Tuning a nanobody against a Paenibacillus DUF6188 family protein

The target is a DUF6188 family protein from Paenibacillus: MQRNTSNINFVSVIGQKVNEINRMYPILILDDGHLTIECPWRLRKGNRVIVGQPETKIEDKKDKAFLEFEEALVGNTIKDIIHYEDISDLSVAFDGDVYLDLFHDSSWYEGWQLQGPGSFFVVSTPGGGYSHWKED

The starting binder is a 118-residue nanobody: QVKLEESGGGLVQAGGSLRLSCAASGRIFKIFPMGWFRQTPGKERELVAAINRGSGSTHYADSVKGRFTISRDNAKSTVYLQMNSLKPEDTAVYYCAAMLGPNRPVYWGPGTQVTVSS

Modelled complex:
Amino acid sequence: MQRNTSNINFVSVIGQKVNEINRMYPILILDDGHLTIECPWRLRKGNRVIVGQPETKIEDKKDKAFLEFEEALVGNTIKDIIHYEDISDLSVAFDGDVYLDLFHDSSWYEGWQLQGPGSFFVVSTPGGGYSHWKED
Amino acid sequence: QVKLEESGGGLVQAGGSLRLSCAASGRIFKIFPMGWFRQTPGKERELVAAINRGSGSTHYADSVKGRFTISRDNAKSTVYLQMNSLKPEDTAVYYCAAMLGPNRPVYWGPGTQVTVSS
């Protein structure tokens, strides 16, 4: 079964560099925007998982997990973004065959927010929908 | 490492004015709406004023409307809070914050004390 992608135009976000990461949610701080992650995630190279959100929830593993996450992403550049509109999963491709997958998993909470240049903004909404604003 | 730093606090008499400044890292300033919160001992921090990125639309708590003005200087990556007609009730530690949305702070400054004497 093939998953449908949304018709959101991510061109203004493609090419953005990750400058730093706030571990709180986490938040990726981009050149002009941010990706805030409040849902399950995994970081992979190709089809191999490098680190995922569960490792950040384990006291004696969390620092190493965030260091691996930061090492792969800080200084890296967004190459492509795929938004699966059925439940608002998001896949962000970076240089170096690195992918960050986000999984909307809440009927009560937002999952992720992507802010780009100008008024570009996308949020995954409770239940797996989304809201989208773009610069005219 | 400090992303936001307030200055301009101090002692002022009731009816007086004071201007707070918040120096922000340029990227945080560009990306996030900015706000001022205040806290009195024993209470939670409360939002006083907020300003959106870019065009700078503003929002104020009812208790300060008409007396306080938030503004931004994008070239200096600085947010200001002009406080006029100060009352003893305005005495608090004032914090600069960068926010994800209304009343959702994600970066804080260390705070600056404002004391309004009667």

The site spans target strands and loops, where Tyr25, Ile27, Ile29 and His34 offer packing surface among polar Asn22 and Gln115 and acidic Glu20, Asp31, Asp32 and Glu38. All structures and binding effects here are computed, not measured. Every change is on the binder, and each step is compared with the working design, meaning the best so far.

Step 1 makes Arg104→Tyr and Val106→Arg in CDR3, and predicted affinity declines sharply. Arg104 normally forms a salt bridge with target Glu38, while Val106 rests against target Tyr25 and Ile27. The variant cannot be placed reliably, but losing a charge pair and putting a charge on nonpolar surface could both hurt.

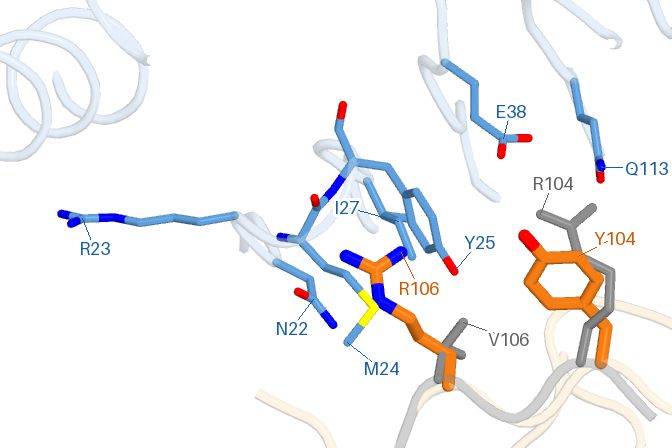
Arg104→Tyr and Val106→Arg overlaid on the earlier pose, with old side chains gray, new ones orange, and target residues including Tyr25, Ile27 and Glu38 blue. The close-ups each come from a single predicted structure, whose polar contacts are dashed; the discussion ignores those that don't recur across predictions.

When Arg27→Gln and Lys30→Met are modeled in CDR1 for step 2, the complex is greatly destabilized. The original side chains pair with target Asp31 and Asp32, respectively. No dependable pose emerges, plausibly because neutral replacements cannot form salt bridges with this acidic loop.

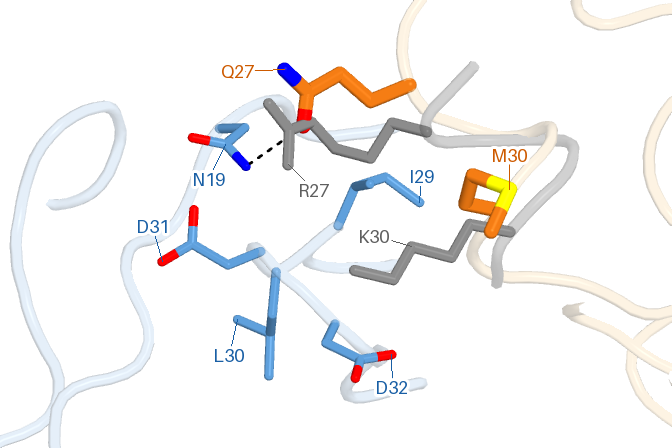
Arg27→Gln and Lys30→Met with target Asn19, Asp31 and Asp32.

For step 3, Val106→Trp in CDR3, predicted affinity rises, and this becomes the working design. Tryptophan keeps valine's contact with target Ile27 but leaves Tyr25. The binder shifts, bringing its Pro33 and Ala50 against target Trp133 while its framework Lys3 loses a salt bridge to target Glu20. The gain may owe more to this repositioning than to the ring's own packing.

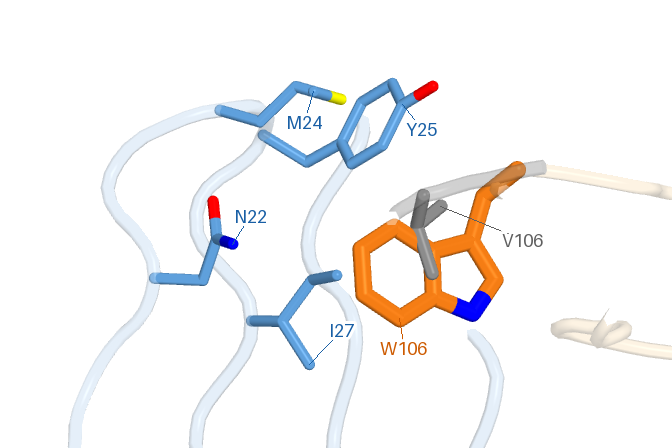
Val106→Trp with target Tyr25 and Ile27.

Step 4 introduces Arg53→Gln and Ser57→Arg in CDR2 with Leu100→Tyr in CDR3, and the predicted complex is much weaker. In the working design, Arg53 pairs with target Asp32, Ser57 hydrogen-bonds to target Glu135, and Leu100 lies against target Tyr25, His34 and Thr36. Lost charge or added bulk could be responsible, though there is no trustworthy structure to check.

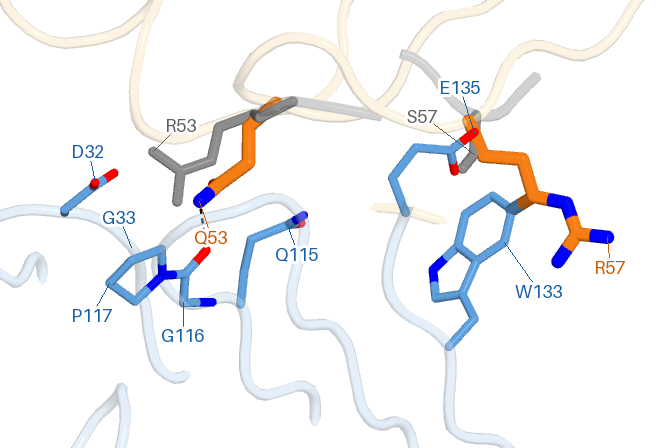
Arg53→Gln and Ser57→Arg with target Asp32, Gln115 and Glu135.

With Asn52→Leu and Ser57→Phe in CDR2 and Pro102→Tyr in CDR3, the step 5 binder is expected to bind far less readily. All the original residues touch target Trp133, and Asn52 hydrogen-bonds to target Gln115 and Ser119. The new arrangement is uncertain, but leucine and phenylalanine cannot replace side-chain hydrogen bonds.

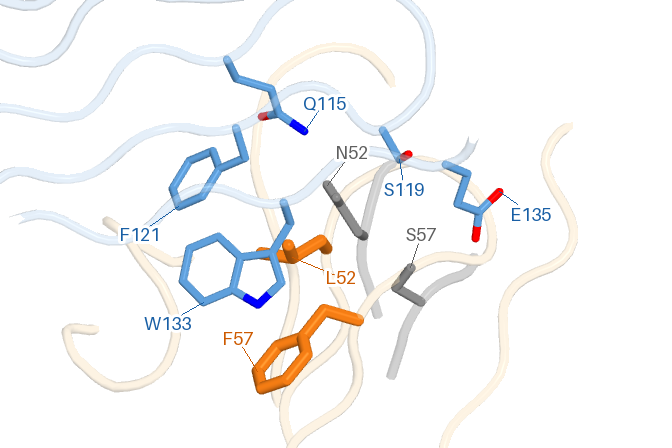
Asn52→Leu and Ser57→Phe with target Gln115, Trp133 and Glu135.

Following Ile31→Tyr in CDR1 and Leu100→Trp and Gly101→Phe in CDR3, step 6 is predicted to bind much worse. Beforehand, Ile31 fits against target Ile29 and Gly33, Leu100 meets target Tyr25, and Gly101 only grazes target Phe121 and Trp133. No convincing pose results, perhaps because the large rings overcrowd the interface.

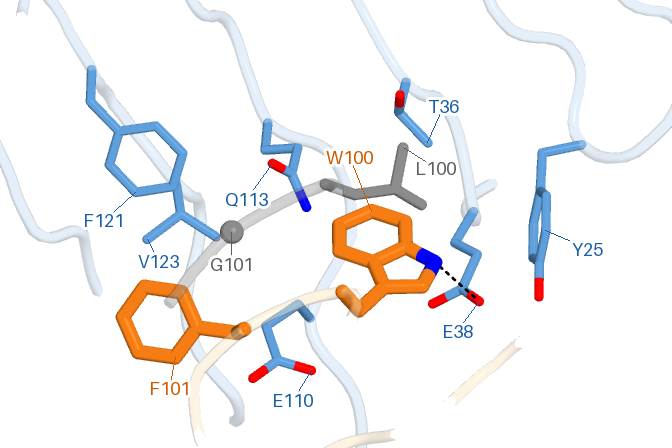
Leu100→Trp and Gly101→Phe with target Tyr25, Thr36 and Phe121.

Step 7 combines Gly54→Leu in CDR2 with Pro102→Ile and Trp106→Ile in CDR3. Predicted affinity improves, so all three carry forward. Leu54 settles against target Ser119, which glycine hardly reaches, and Ile106 keeps target Ile27 while its backbone hydrogen-bonds to target Asn22. Ile102 gives up proline's packing against target Phe121 and Trp133. The pose shifts again: binder Pro33 and Ala50 leave target Trp133, and binder Arg27 regains its starting contacts with target Asn19 and Ile29. No single change can take the credit.

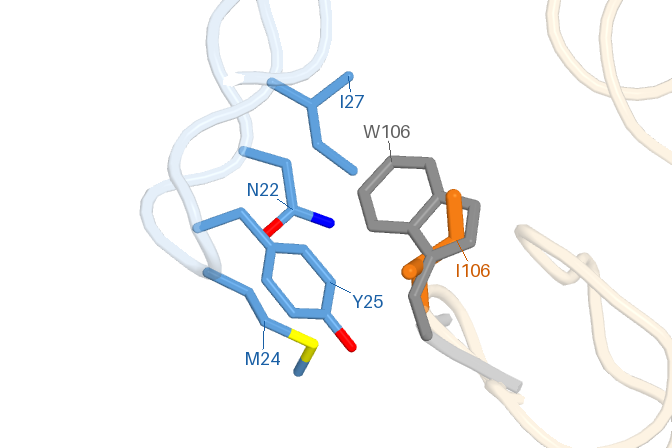
Trp106→Ile with target Asn22 and Ile27, the old binder overlaid on the new pose.

Modeling Arg53→Tyr and Leu54→Asp in CDR2 with Tyr107→Phe in CDR3 for step 8 strongly destabilizes the complex. Arg53 by now hydrogen-bonds to target Gln115 and the Gly118 backbone, Leu54 contacts target Ser119, and Tyr107 hydrogen-bonds to target Glu20. The variant's placement is unresolved, but removing arginine's donors and tyrosine's hydroxyl probably costs those bonds.

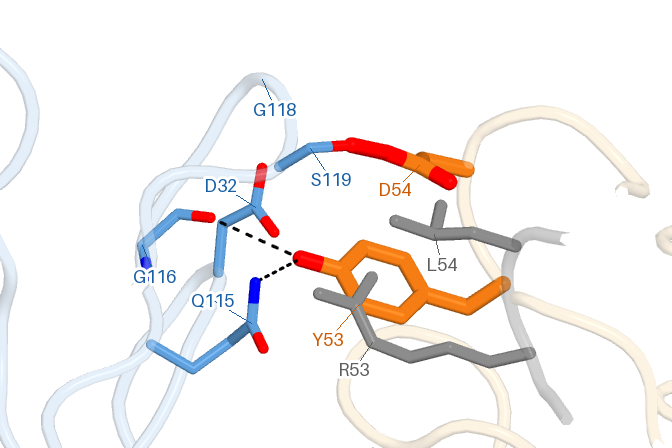
Arg53→Tyr and Leu54→Asp with target Gln115, Gly118 and Ser119.

When step 9 introduces Leu100→Ile and Ile106→Asp in CDR3, the computed complex is far weaker. Leu100 and Ile106 cover target Tyr25 and Ile27 in the working design. Burying a carboxylate there is probably costly, although without a reliable pose the altered branching at 100 remains a suspect too.

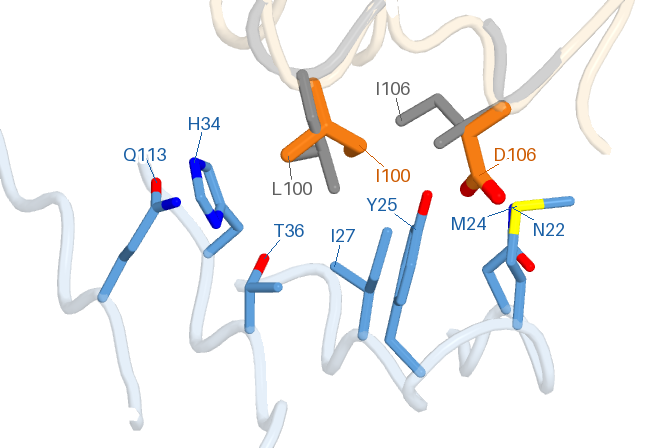
Leu100→Ile and Ile106→Asp overlaid on the earlier pose, with target Tyr25 and Ile27.

Carrying Lys30→Arg in CDR1 and Arg104→Thr and Tyr107→Thr in CDR3, the step 10 binder is predicted to bind much less readily. The old residues engage target Asp32, Glu38 and Glu20, respectively, and the model cannot settle on new contacts. Position 30 keeps its charge, so the short, neutral threonines seem the likelier cause.

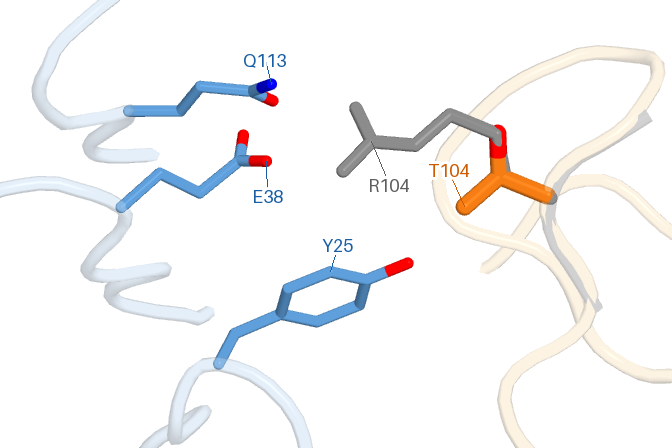
Arg104→Thr overlaid on the earlier pose, with target Tyr25 and Glu38.

After Ser57→Arg in CDR2 and Gly101→Asp in CDR3, step 11 is expected to bind better, and both changes join the working design. Neither position holds a lasting target contact beforehand, and afterward Arg57 merely brushes target Asp136. Longer-range charge attraction is possible, but the contacts do not explain this gain.

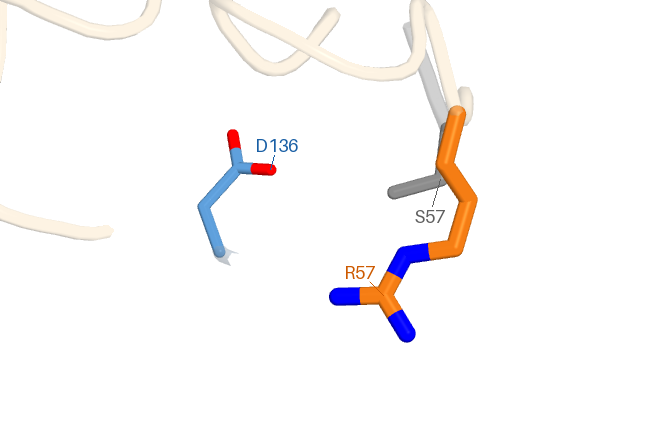
Ser57→Arg with target Asp136.

Step 12 makes Ile31→Val in CDR1, and predicted affinity declines. Valine keeps the backbone hydrogen bond to target Gln115 and the contact with Gly33, but trades target Ile29 and Asp32 for His34. Among other rearrangements, binder Asn52 loses target Asp136 and binder Ile106 loses its bond to target Asn22. Isoleucine's extra carbon seems to help seat the loop.

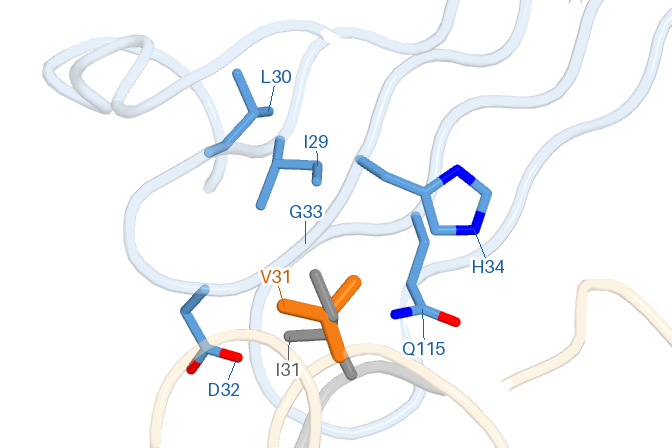
Ile31→Val with target Ile29, Asp32, Gly33 and His34.

When Asn52→Asp, Leu54→Gly and Arg57→Ser are modeled in CDR2 for step 13, the complex is destabilized. The outgoing residues all reach target Asp136, Arg57 only faintly, whereas no replacement keeps a stable target contact. Lost packing may matter, as may making the loop more negative beside an aspartate.

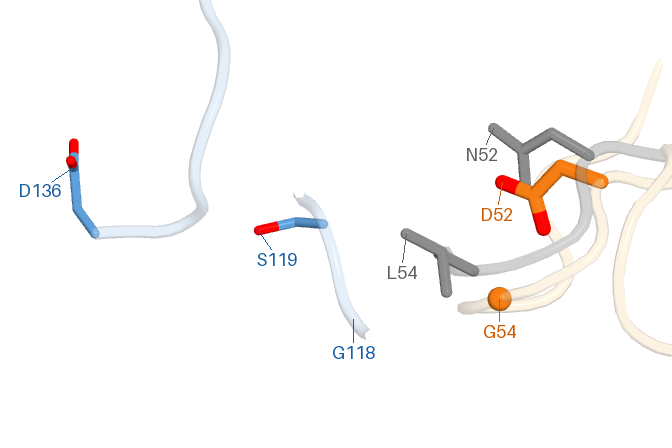
Leu54→Gly and Asn52→Asp with target Ser119 and Asp136.

For step 14, Phe32→Ala in CDR1 with Arg53→Val in CDR2, predicted affinity falls steeply. Phe32 lies against target Ile29 and His34, which alanine is probably too small to cover, and valine cannot reproduce arginine's hydrogen bonds. With no credible pose, this remains inference.

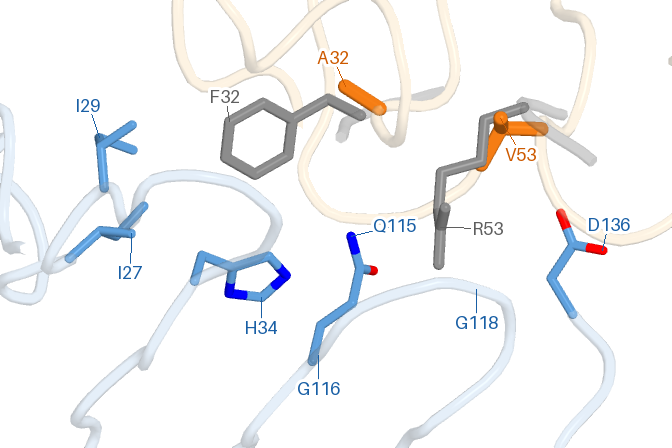
Arg53→Val and Phe32→Ala overlaid on the earlier pose, with target Ile29, His34 and Gln115.

Step 15 introduces Arg53→Thr alone, and the predicted complex is far weaker. Threonine loses the bonds to target Gln115 and Gly118 and finds no steady substitute. Farther away, binder Lys3 loses its restored salt bridge to target Glu20, and binder Lys30 its packing against target Asp32. This suggests that Arg53 helps position the binder well beyond CDR2.

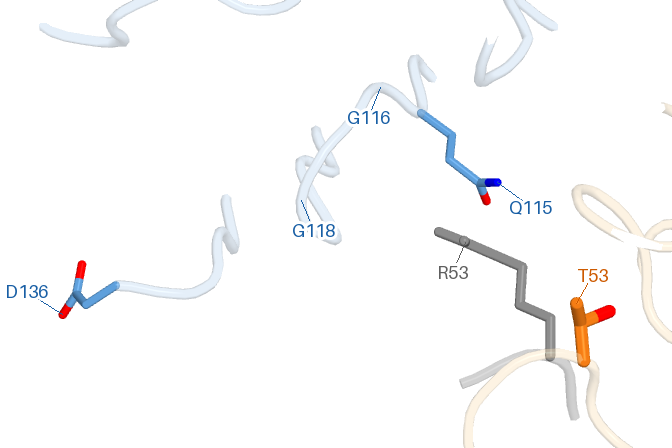
Arg53→Thr with target Gln115 and Gly118.

With Lys30→Ser in CDR1 and Arg104→Met and Ile106→Leu in CDR3, the step 16 binder is expected to bind far less readily. The salt bridges to target Asp32 and Glu38 disappear, along with the bond to Asn22. Met104 and Leu106 both touch target Tyr25, but binder Leu100 loses its packing there. The new nonpolar contacts apparently do not repay these losses.

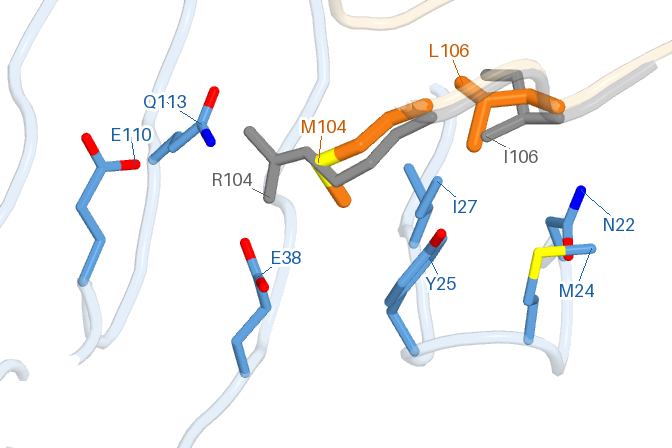
Ile106→Leu and Arg104→Met with target Tyr25, Ile27 and Glu38.

The best design comes from step 11 and is predicted to bind far better than the start, with a confidently modeled interface. Relative to the start, it carries Gly54→Leu, Ser57→Arg, Gly101→Asp, Pro102→Ile and Val106→Ile.

Its sequence is: QVKLEESGGGLVQAGGSLRLSCAASGRIFKIFPMGWFRQTPGKERELVAAINRLSGRTHYADSVKGRFTISRDNAKSTVYLQMNSLKPEDTAVYYCAAMLDINRPIYWGPGTQVTVSS

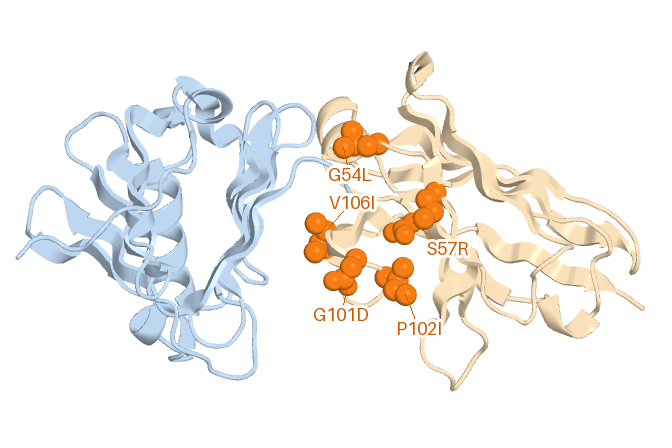
The final complex, with the target pale blue, the binder pale orange and side chains that differ from the start as orange spheres.

The predictions favor well-fitted nonpolar side chains, namely binder Ile31, Phe32, Leu100 and Ile106, over the target patch formed by Tyr25, Ile27, Ile29 and His34. Around it they favor positive charges at binder Lys3, Lys30 and Arg104, facing target Glu20, Asp32 and Glu38, and hydrogen bonds from binder Arg27 and Tyr107 to target Asn19 and Glu20. In CDR2 they favor a long donor, Arg53, for target Gln115 and Gly118, with binder Asn52 and Leu54 against target Asp136.

The clearest things to avoid are threonine at binder position 53 and valine at 31, each tested alone. Less directly, the combined changes argue against removing the salt bridges, placing a charge at 106 or adding several large aromatic rings at once.